# Substitutions in a minibinder against UPF0305 protein A994_04645

Target, UPF0305 protein A994_04645 from Methanobacteriales (possibly a single domain): MLDKLKSMSIQGQTTKDQLLCVIKEDARKFNIDDIQQCSLQIQQEAECIHTSYKKEYIKAEIGFLIRIREVKDDNFCYDGQVDMDELNTAIDILEEQEKMVKDMEEMNPSLLQIYSIISLYTTFIKDEPIHQVGTLFPGGFTVKKEGSKYTCPVKDNNDDNPLALCPFCIAEQDEEV

Starting minibinder, 69 residues: LKFKLEDVYDFTDAEEFVDFFNENGLDAKLAKVAELKGGRRIIYVRVGRYLLAFYIDEDDKLTLLWILR

The predicted pose of the binder on its target:
């Protein structure tokens, strides 16, 4: 996926349909066994989460994970161009994530790769925040839609993180958080 | 990264937790503190690519609530 995205960046222009083809090709590399292994990893991480949040965490994370099927099954024809400045931000993050994966001896990269695929899809194809409107975060915060804008309670926490997806997310920081 | 999520429960102070990870070459920093009614706190800590949400009880002990990737 990364090499094809870099080729699109060099061309200086890409359509939503061209990007969707690249995303779908990469999404098809993950079968049901891969999804099940990612689900097990989420459940293992949840063992460290307080019992009052564990169920909601697993539900939210698995609910995001299974959106890989939505990507694979999207056959709509999209009009429009991709914002190349934002796509270049995403490419830089994916490069840093690839370096991190190469440096880790026992990391299974599938969950990270699936998260990146879904995040590219929501951002560049659907024009939606990475975390859907109504997503709850600890402390009673939510992802919101306010007119034509989206707000996220944690955008600024990760906006300068070269390994996080938030820098290319279309949501803005919720100024009241 | 040799960090295990269960190791989080070994720390009772967010500053100590951040110092531990930075002393071990991790990129950890305090990101946000949200105050709730009654003076209770949710604290967000960045560790590498993760954003972790902790509940801080009246005894200043940390309880992991969420892992944001």
């Amino acid at each position: 996926m990364l090499d094809k995205l870099k080729s699109m960046s060099i061309q200086g222009q890409t359509t939503k349909d061209q990007l969707l083809c690249v995303i779908k090709e990469d999404a098809r590399k993950f079968n049901i066994d891969d999804i099940q292994q990612c689900s097990l990893q989420i459940q293992q991480e949840a063992e460290c989460i307080h019992t009052s949040y564990k169920k909601e965490y697993i539900k939210a994370e698995i609910g995001f994970l299974i959106r890989i099927r939505e990507v694979k099954d999207d056959n709509f024809c999209y009009d429009g161009q991709v914002d190349m400045d934002e796509l270049n931000t995403a490419i830089d993050i994916l490069e840093e994530q690839e370096k991190m994966v190469k440096d880790m001896e026992e990391m299974n990269p599938s969950l990270l790769q699936i998260y990146s695929i879904i995040s590219l899809y929501t951002t560049f194809i659907k024009d939606e925040p990475i975390h859907q409107v109504g997503t709850l975060f600890p402390g009673g915060f939510t992802v919101k839609k306010e007119g034509s804008k989206y707000t996220c309670p944690v955008k600024d926490n990760n906006d300068d993180n070269p390994l996080a997806l938030c820098p290319f997310c279309i949501a803005e920081q919720d100024e009241e958080v | 990264l040799k960090f295990k999520l269960e190791d989080v429960y070994d720390f009772t102070d967010a500053e100590e937790f951040v110092d531990f990870f930075n002393e071990n070459g991790l990129d950890a920093k305090l990101a946000k503190v949200a105050e709730l009614k009654g003076g209770r706190r949710i604290i967000y800590v960045r560790v590498g690519r993760y954003l972790l949400a902790f509940y801080i009880d009246e005894d200043d002990k940390l309880t992991l609530l969420w892992i944001l990737r």

The binder's last strand and tail lie against a partly helical target surface that includes Glu45, Ile49, Tyr53, Tyr57 and Glu61. Its other strands reach target Pro138 and the loop residues Val154, Asn157 and Asp160. All structures and binding effects here are computed, not measured.

Each round makes substitutions in the incumbent, the best design so far.

## 1. K29S, R49N, L68A

Binder Lys29 forms a salt bridge with target Asp160. Arg49 rests on target Met100, Leu112 and Leu163, and Leu68 on target His131, Phe137 and Val154. Against the target, the variant shows a predicted loss in affinity and is dropped. It has no reliable pose, but the shorter side chains probably give up both charge pairing and nonpolar contact.

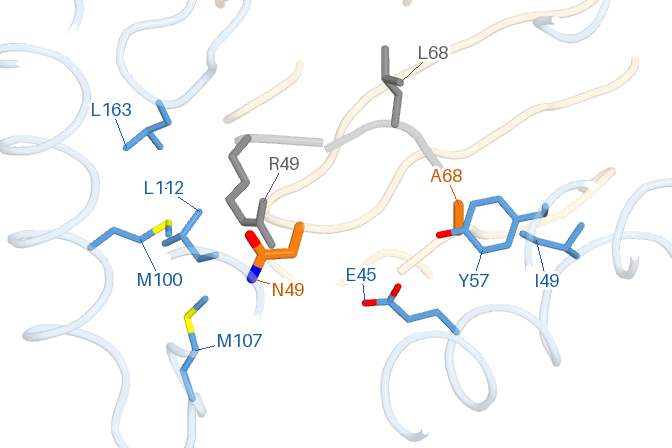
R49N and L68A laid onto the earlier pose, with old side chains gray, new ones orange, and target residues, including Met100, Leu112 and Leu163, blue. Dashes in these pictures mark polar contacts in a single prediction; the text counts only contacts that most of the models share.

## 2. Y44V, W66V

Binder Tyr44 touches target Val154, while Trp66 spans target Tyr53, Glu56, Tyr57, Ala60 and Pro138. With both valines in place, the target is predicted to be engaged worse than by the incumbent. The new contacts are uncertain, though valine is likely too small to replace these rings.

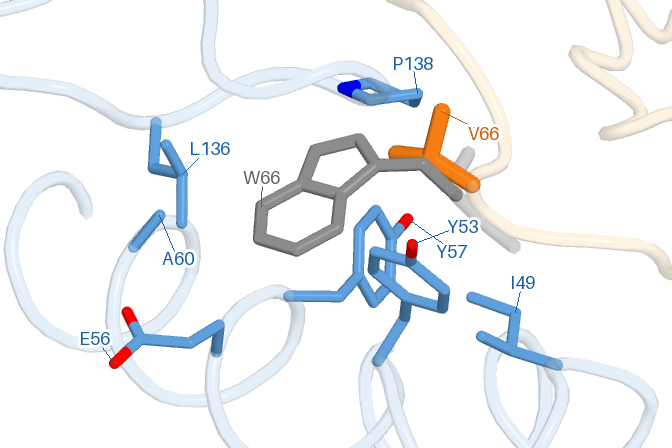
W66V with target Tyr53, Tyr57 and Pro138.

## 3. I67W, R69K

Binder Ile67 sits against target Glu45, Ile49 and Tyr57. Arg69 pairs with target Glu45 and Glu61, hydrogen-bonds to Tyr57 and touches Leu111 and Tyr115. The modelled association seems to deteriorate, and no dependable placement emerges. Tryptophan may crowd the site, or lysine may bridge the carboxylates less well than arginine's broad guanidinium group.

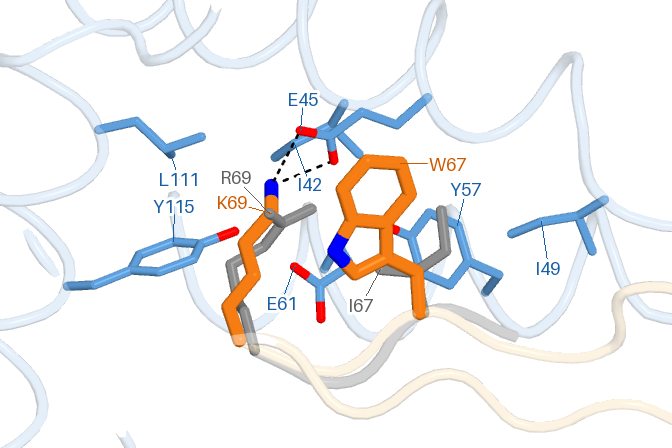
I67W and R69K with target Glu45, Tyr57 and Glu61.

## 4. L64M, W66L, I67W

Binder Leu64 contacts target Cys48 and Ile49 and shares a backbone hydrogen bond with His50. Further along its strand, Trp66 and Ile67 both meet target Tyr57. What follows for predicted binding is impairment. The pose is unresolved; removing one large ring and adding another next door may spoil the strand's fit.

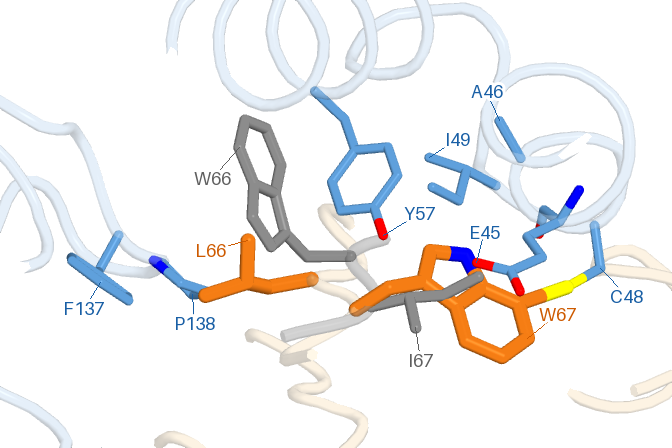
W66L and I67W with target Ile49, Tyr57 and Pro138.

## 5. I42A, Y44R

On the binder's second strand, Ile42 touches target Pro138 and Tyr44 touches target Val154. In a word, the prediction is worse. No trustworthy structure shows why, but a methyl group and a charged chain plausibly cover these nonpolar partners poorly.

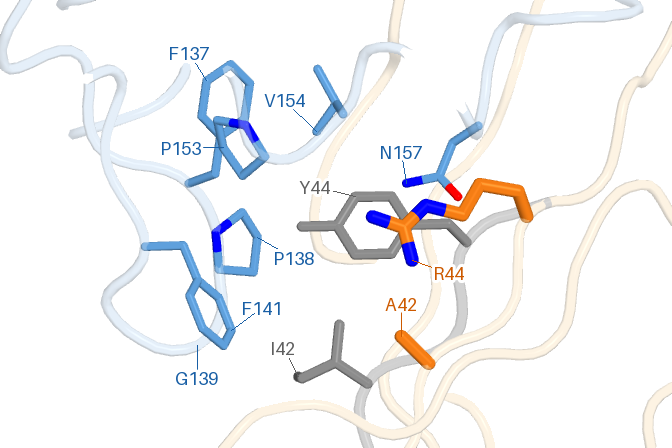
I42A and Y44R with target Pro138, Val154 and Asn157.

## 6. A31H, L64W

Binder Ala31 lies on target Asn157, and Leu64 beside target Cys48, Ile49 and His50. The variant shows essentially no change in computed affinity, so the starting design remains the incumbent.

The binder shifts. Its His31 hydrogen-bonds to the backbone of target Asn157 and touches Asp160, while Trp64 meets target Tyr53, Leu136 and Pro138 through Gly140. Binder Phe3 gains target Cys48, but Ile42 loses target Pro138. Such gains and losses appear to cancel.

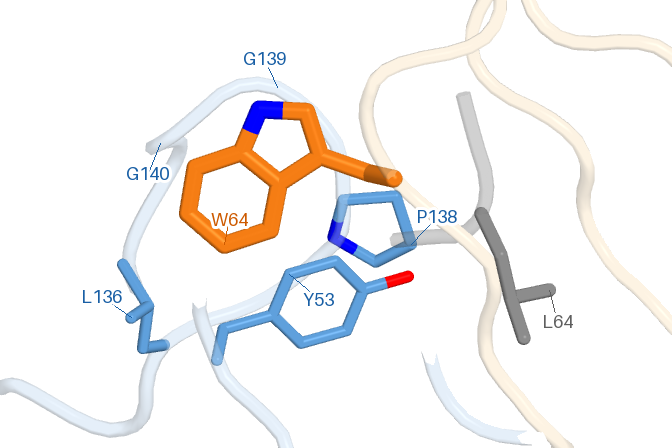
L64W with target Tyr53, Leu136 and Pro138, the old binder laid onto the new pose.

## 7. L5E, K32A, R69A

Binder Leu5 grazes target Cys48, Lys32 touches target Asn157 and bonds to the Val177 backbone, and Arg69 bridges target Glu45 and Glu61. The variant is expected to engage the target less well than the incumbent. It cannot be placed reliably, but the loss of those polar bonds is a likely cost.

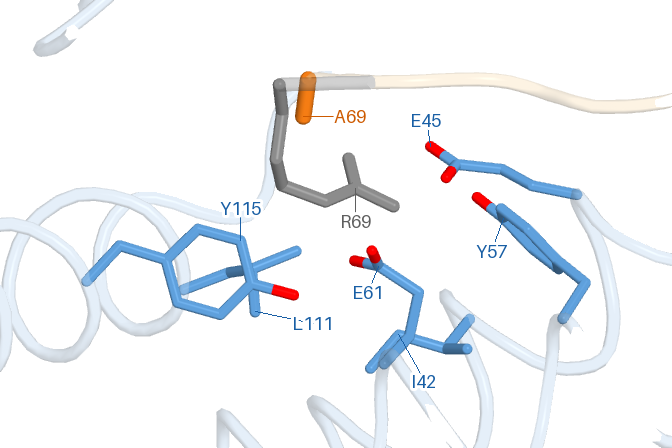
R69A with target Glu45, Glu61 and Tyr115.

## 8. L5Y, A31W, L65M

Binder Leu5 lies at the edge of target Cys48, Ala31 on target Asn157, and Leu65 against target Tyr53 and Pro138. In the model, association seems to weaken. Added bulk could be responsible, but without a credible pose the contacts offer no explanation.

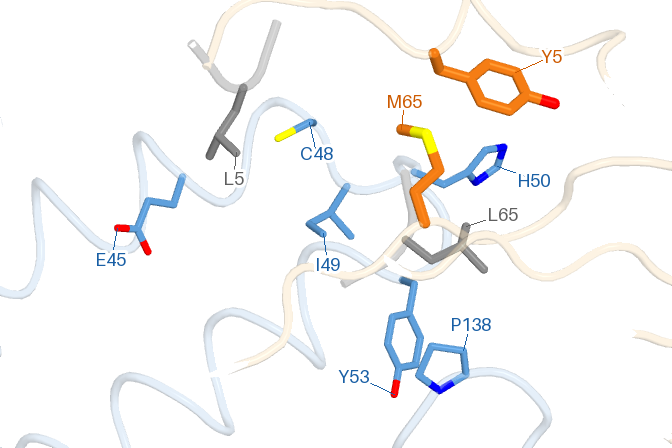
L65M and L5Y with target Cys48, Tyr53 and Pro138.

## 9. L5F, R49Y

Both positions are in binder loops: Leu5 only brushes target Cys48, and Arg49 lies over target Met100, Leu112 and Leu163. The predicted consequence for binding is enhancement, and this variant becomes the incumbent.

Phe5 now packs against target Cys48. Tyr49 meets target Met104, Met107 and Leu163, and its backbone hydrogen-bonds to Asn161, although binder Leu51 loses target Val154. The rings may suit these sulfur-containing, nonpolar surfaces, but neither substitution is tested alone.

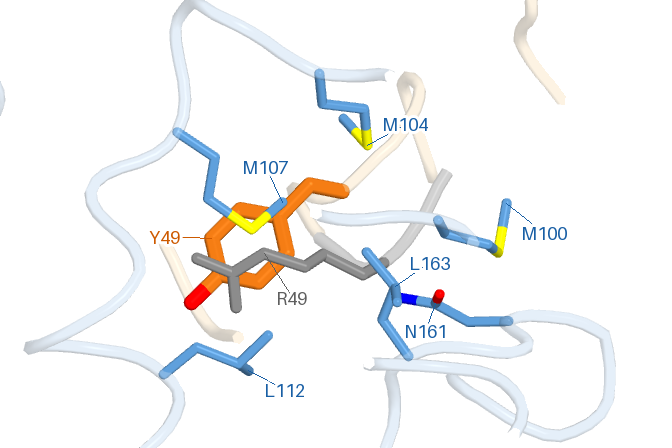
R49Y with target Met104, Met107, Asn161 and Leu163.

## 10. A31Y, W66F, R69Y

Binder Ala31 touches target Asn157, Trp66 covers the patch around target Tyr53 and Tyr57, and Arg69 pairs with target Glu45 and Glu61. Put briefly, the prediction is far worse. The geometry is uncertain, but shrinking the ring while removing the positive charge probably weakens neighbouring anchors together.

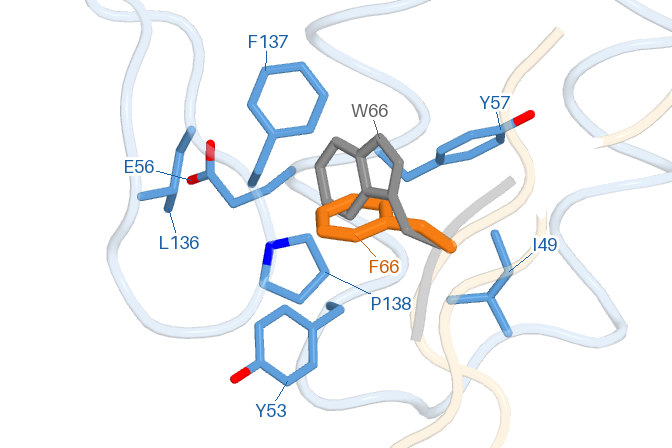
W66F with target Tyr53, Tyr57 and Phe137.

## 11. Y44E, L51T

Binder Tyr44 rests on target Val154 and Asn157, and binder Leu51 also touches that asparagine. The variant shows a large loss in predicted affinity and has no well-defined pose. Both substitutions remove nonpolar surface, and glutamate may be repelled by the target's aspartate-rich loop.

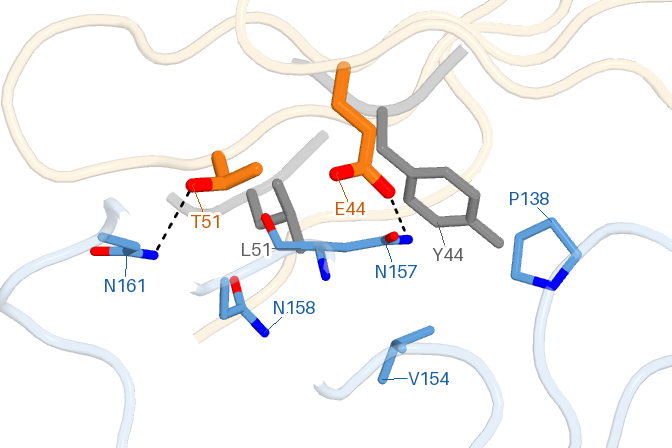
Y44E and L51T with target Val154, Asn157 and Asn161.

## 12. K2H, L36R, L64I

Binder Lys2 scarcely reaches target Glu106, Leu36 touches target Gly139, and Leu64 adjoins target Cys48, Ile49 and His50. With these substitutions, modelled engagement of the target is poorer than the incumbent's. There are no dependable contacts to identify the cause.

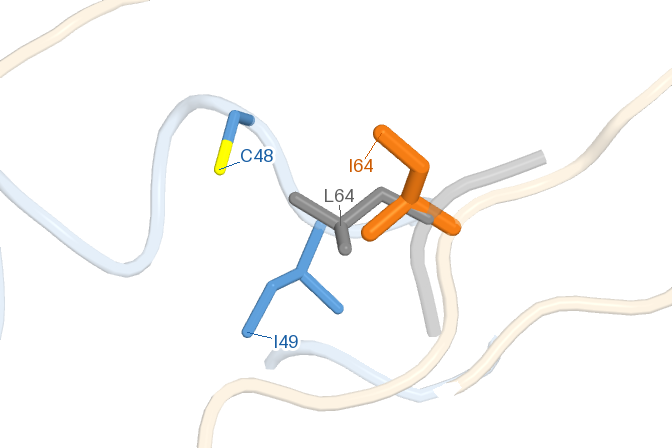
L64I with target Cys48 and Ile49.

## 13. A34K, L64A

Binder Ala34 touches target Phe141, while Leu64 holds its contacts with target Cys48, Ile49 and His50. The computed association seems to improve greatly, and both substitutions are carried forward.

The pose shifts. Lys34 lies against target Val177 and hydrogen-bonds to its backbone, and Ala64 sits on target Pro138. Binder Phe5 moves to target His50, Phe3 takes over target Cys48, and Ala31 gains target Asp160. Binder Lys29 loses its salt bridge, and Lys32 its bond to target Val177.

A better overall seating may explain the gain. However, position 64 also moves to target Pro138 in round 6 without net benefit, and neither substitution can take the credit alone.

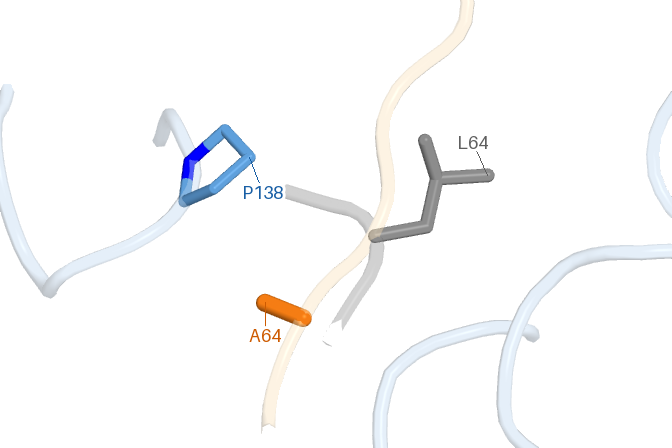
L64A with target Pro138, the old binder laid onto the new pose.

## 14. Y55T, R69L

Binder Tyr55 covers target Pro138 and Gly139. Arg69 pairs with target Glu45 and Glu61, touches Tyr115 and bonds through its backbone to Asn158. Binding is predicted to be impaired, so the incumbent stays.

Thr55 hardly reaches its former partners, and Leu69 keeps only target Tyr115. A new hydrogen bond from binder Arg40 to the backbone of target Gly139 apparently cannot offset the lost ring contact and salt bridges.

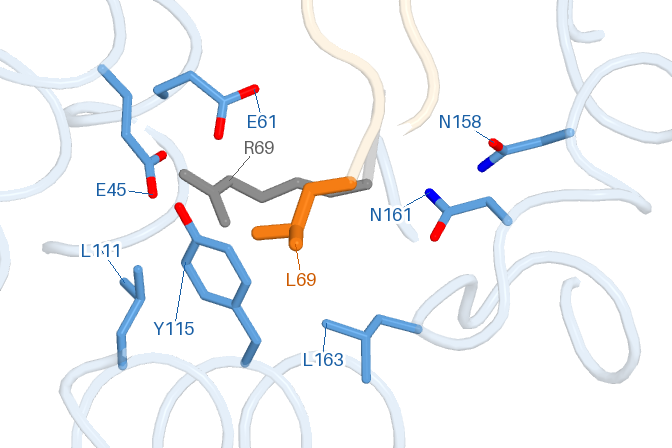
R69L with target Glu45, Glu61 and Tyr115.

## 15. A64L, R69N

Binder Ala64 rests on target Pro138, and Arg69 bridges target Glu45 and Glu61. In short, the computed result is far worse, with no reliable pose. Asparagine lacks arginine's reach and charge, and restoring leucine may also disfavour the shifted seating.

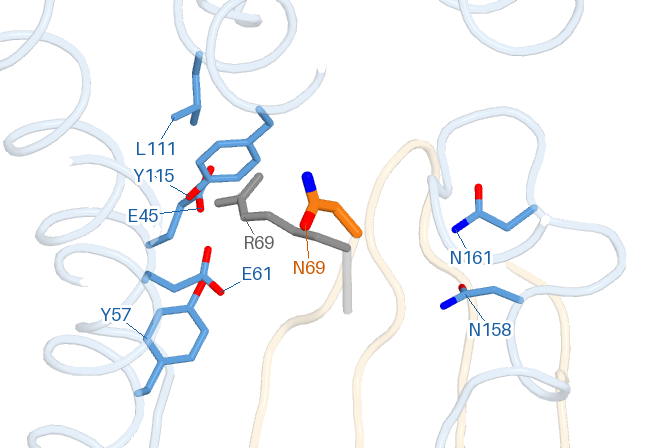
R69N with target Glu45, Glu61 and Asn158.

## 16. Y49K, A64E, L68M

Binder Tyr49 now touches target Met100 and Met104, and Ala64 touches target Pro138. Leu68 meets target Phe137 and Asn158, with a backbone bond to Asn161. The variant shows a gain in predicted affinity and becomes the incumbent.

Lys49 lies along target Met104 and Pro162. Glu64 keeps target Pro138 and adds a hydrogen bond to the Gly139 backbone. Met68 retains the backbone bond and reaches target Phe137, Pro138 and Val154. Binder Ile42 regains target Pro138, Lys34 trades target Val177 for Asn157, and Tyr44 loses a hydrogen bond to that asparagine. The added bond and methionine's flexible fit may both help, though their effects cannot be separated.

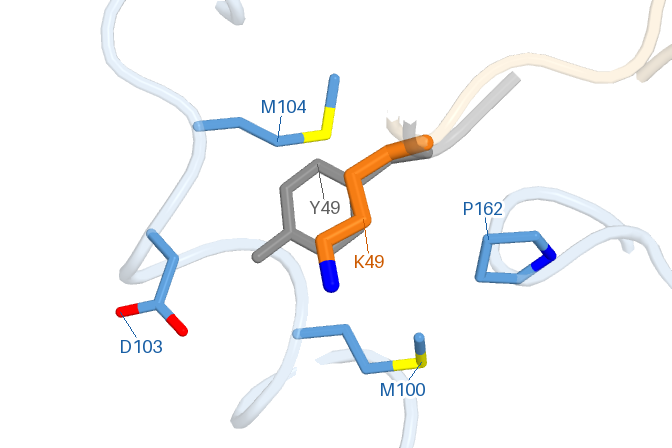
Y49K with target Met100, Met104 and Pro162.

## The best design

The round 16 variant ranks highest, far above the start, and its predicted interface is confident. Relative to the start it carries L5F, A34K, R49K, L64E and L68M.

Final sequence: LKFKFEDVYDFTDAEEFVDFFNENGLDAKLAKVKELKGGRRIIYVRVGKYLLAFYIDEDDKLTELWIMR

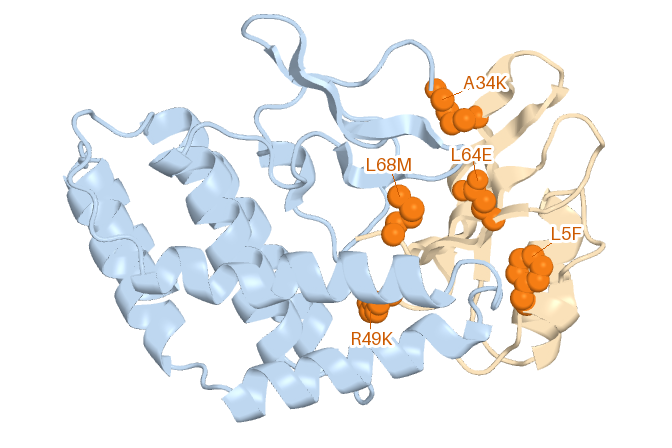
The final complex, with the target pale blue, the binder pale orange, and side chains that differ from the start as orange spheres.

## What this target wants

The predictions favor an interface built on the binder's last strand and tail. Arg69 supplies a positive charge for target Glu45 and Glu61, Trp66 a large ring for target Tyr57 and Leu136 through Pro138, and Ile67 a compact nonpolar chain beside target Cys48. Binder Tyr44 and Tyr55 add aromatic cover over target Asn157 and Pro138, respectively. Every variant that replaces one of these ranks lower, although always with other substitutions present.

Other binder positions allow more variety. The favored combination has phenylalanine at 5 near target His50, lysine at 34, a long chain at 49 against target Met104, and flexible, nonpolar methionine at 68. In the shifted pose, position 64 accepts alanine or glutamate beside target Pro138.

The predictions argue against replacing binder Arg69, even with lysine, shrinking the rings at 44, 55 or 66, putting a charge at 44, or enlarging 67 to tryptophan.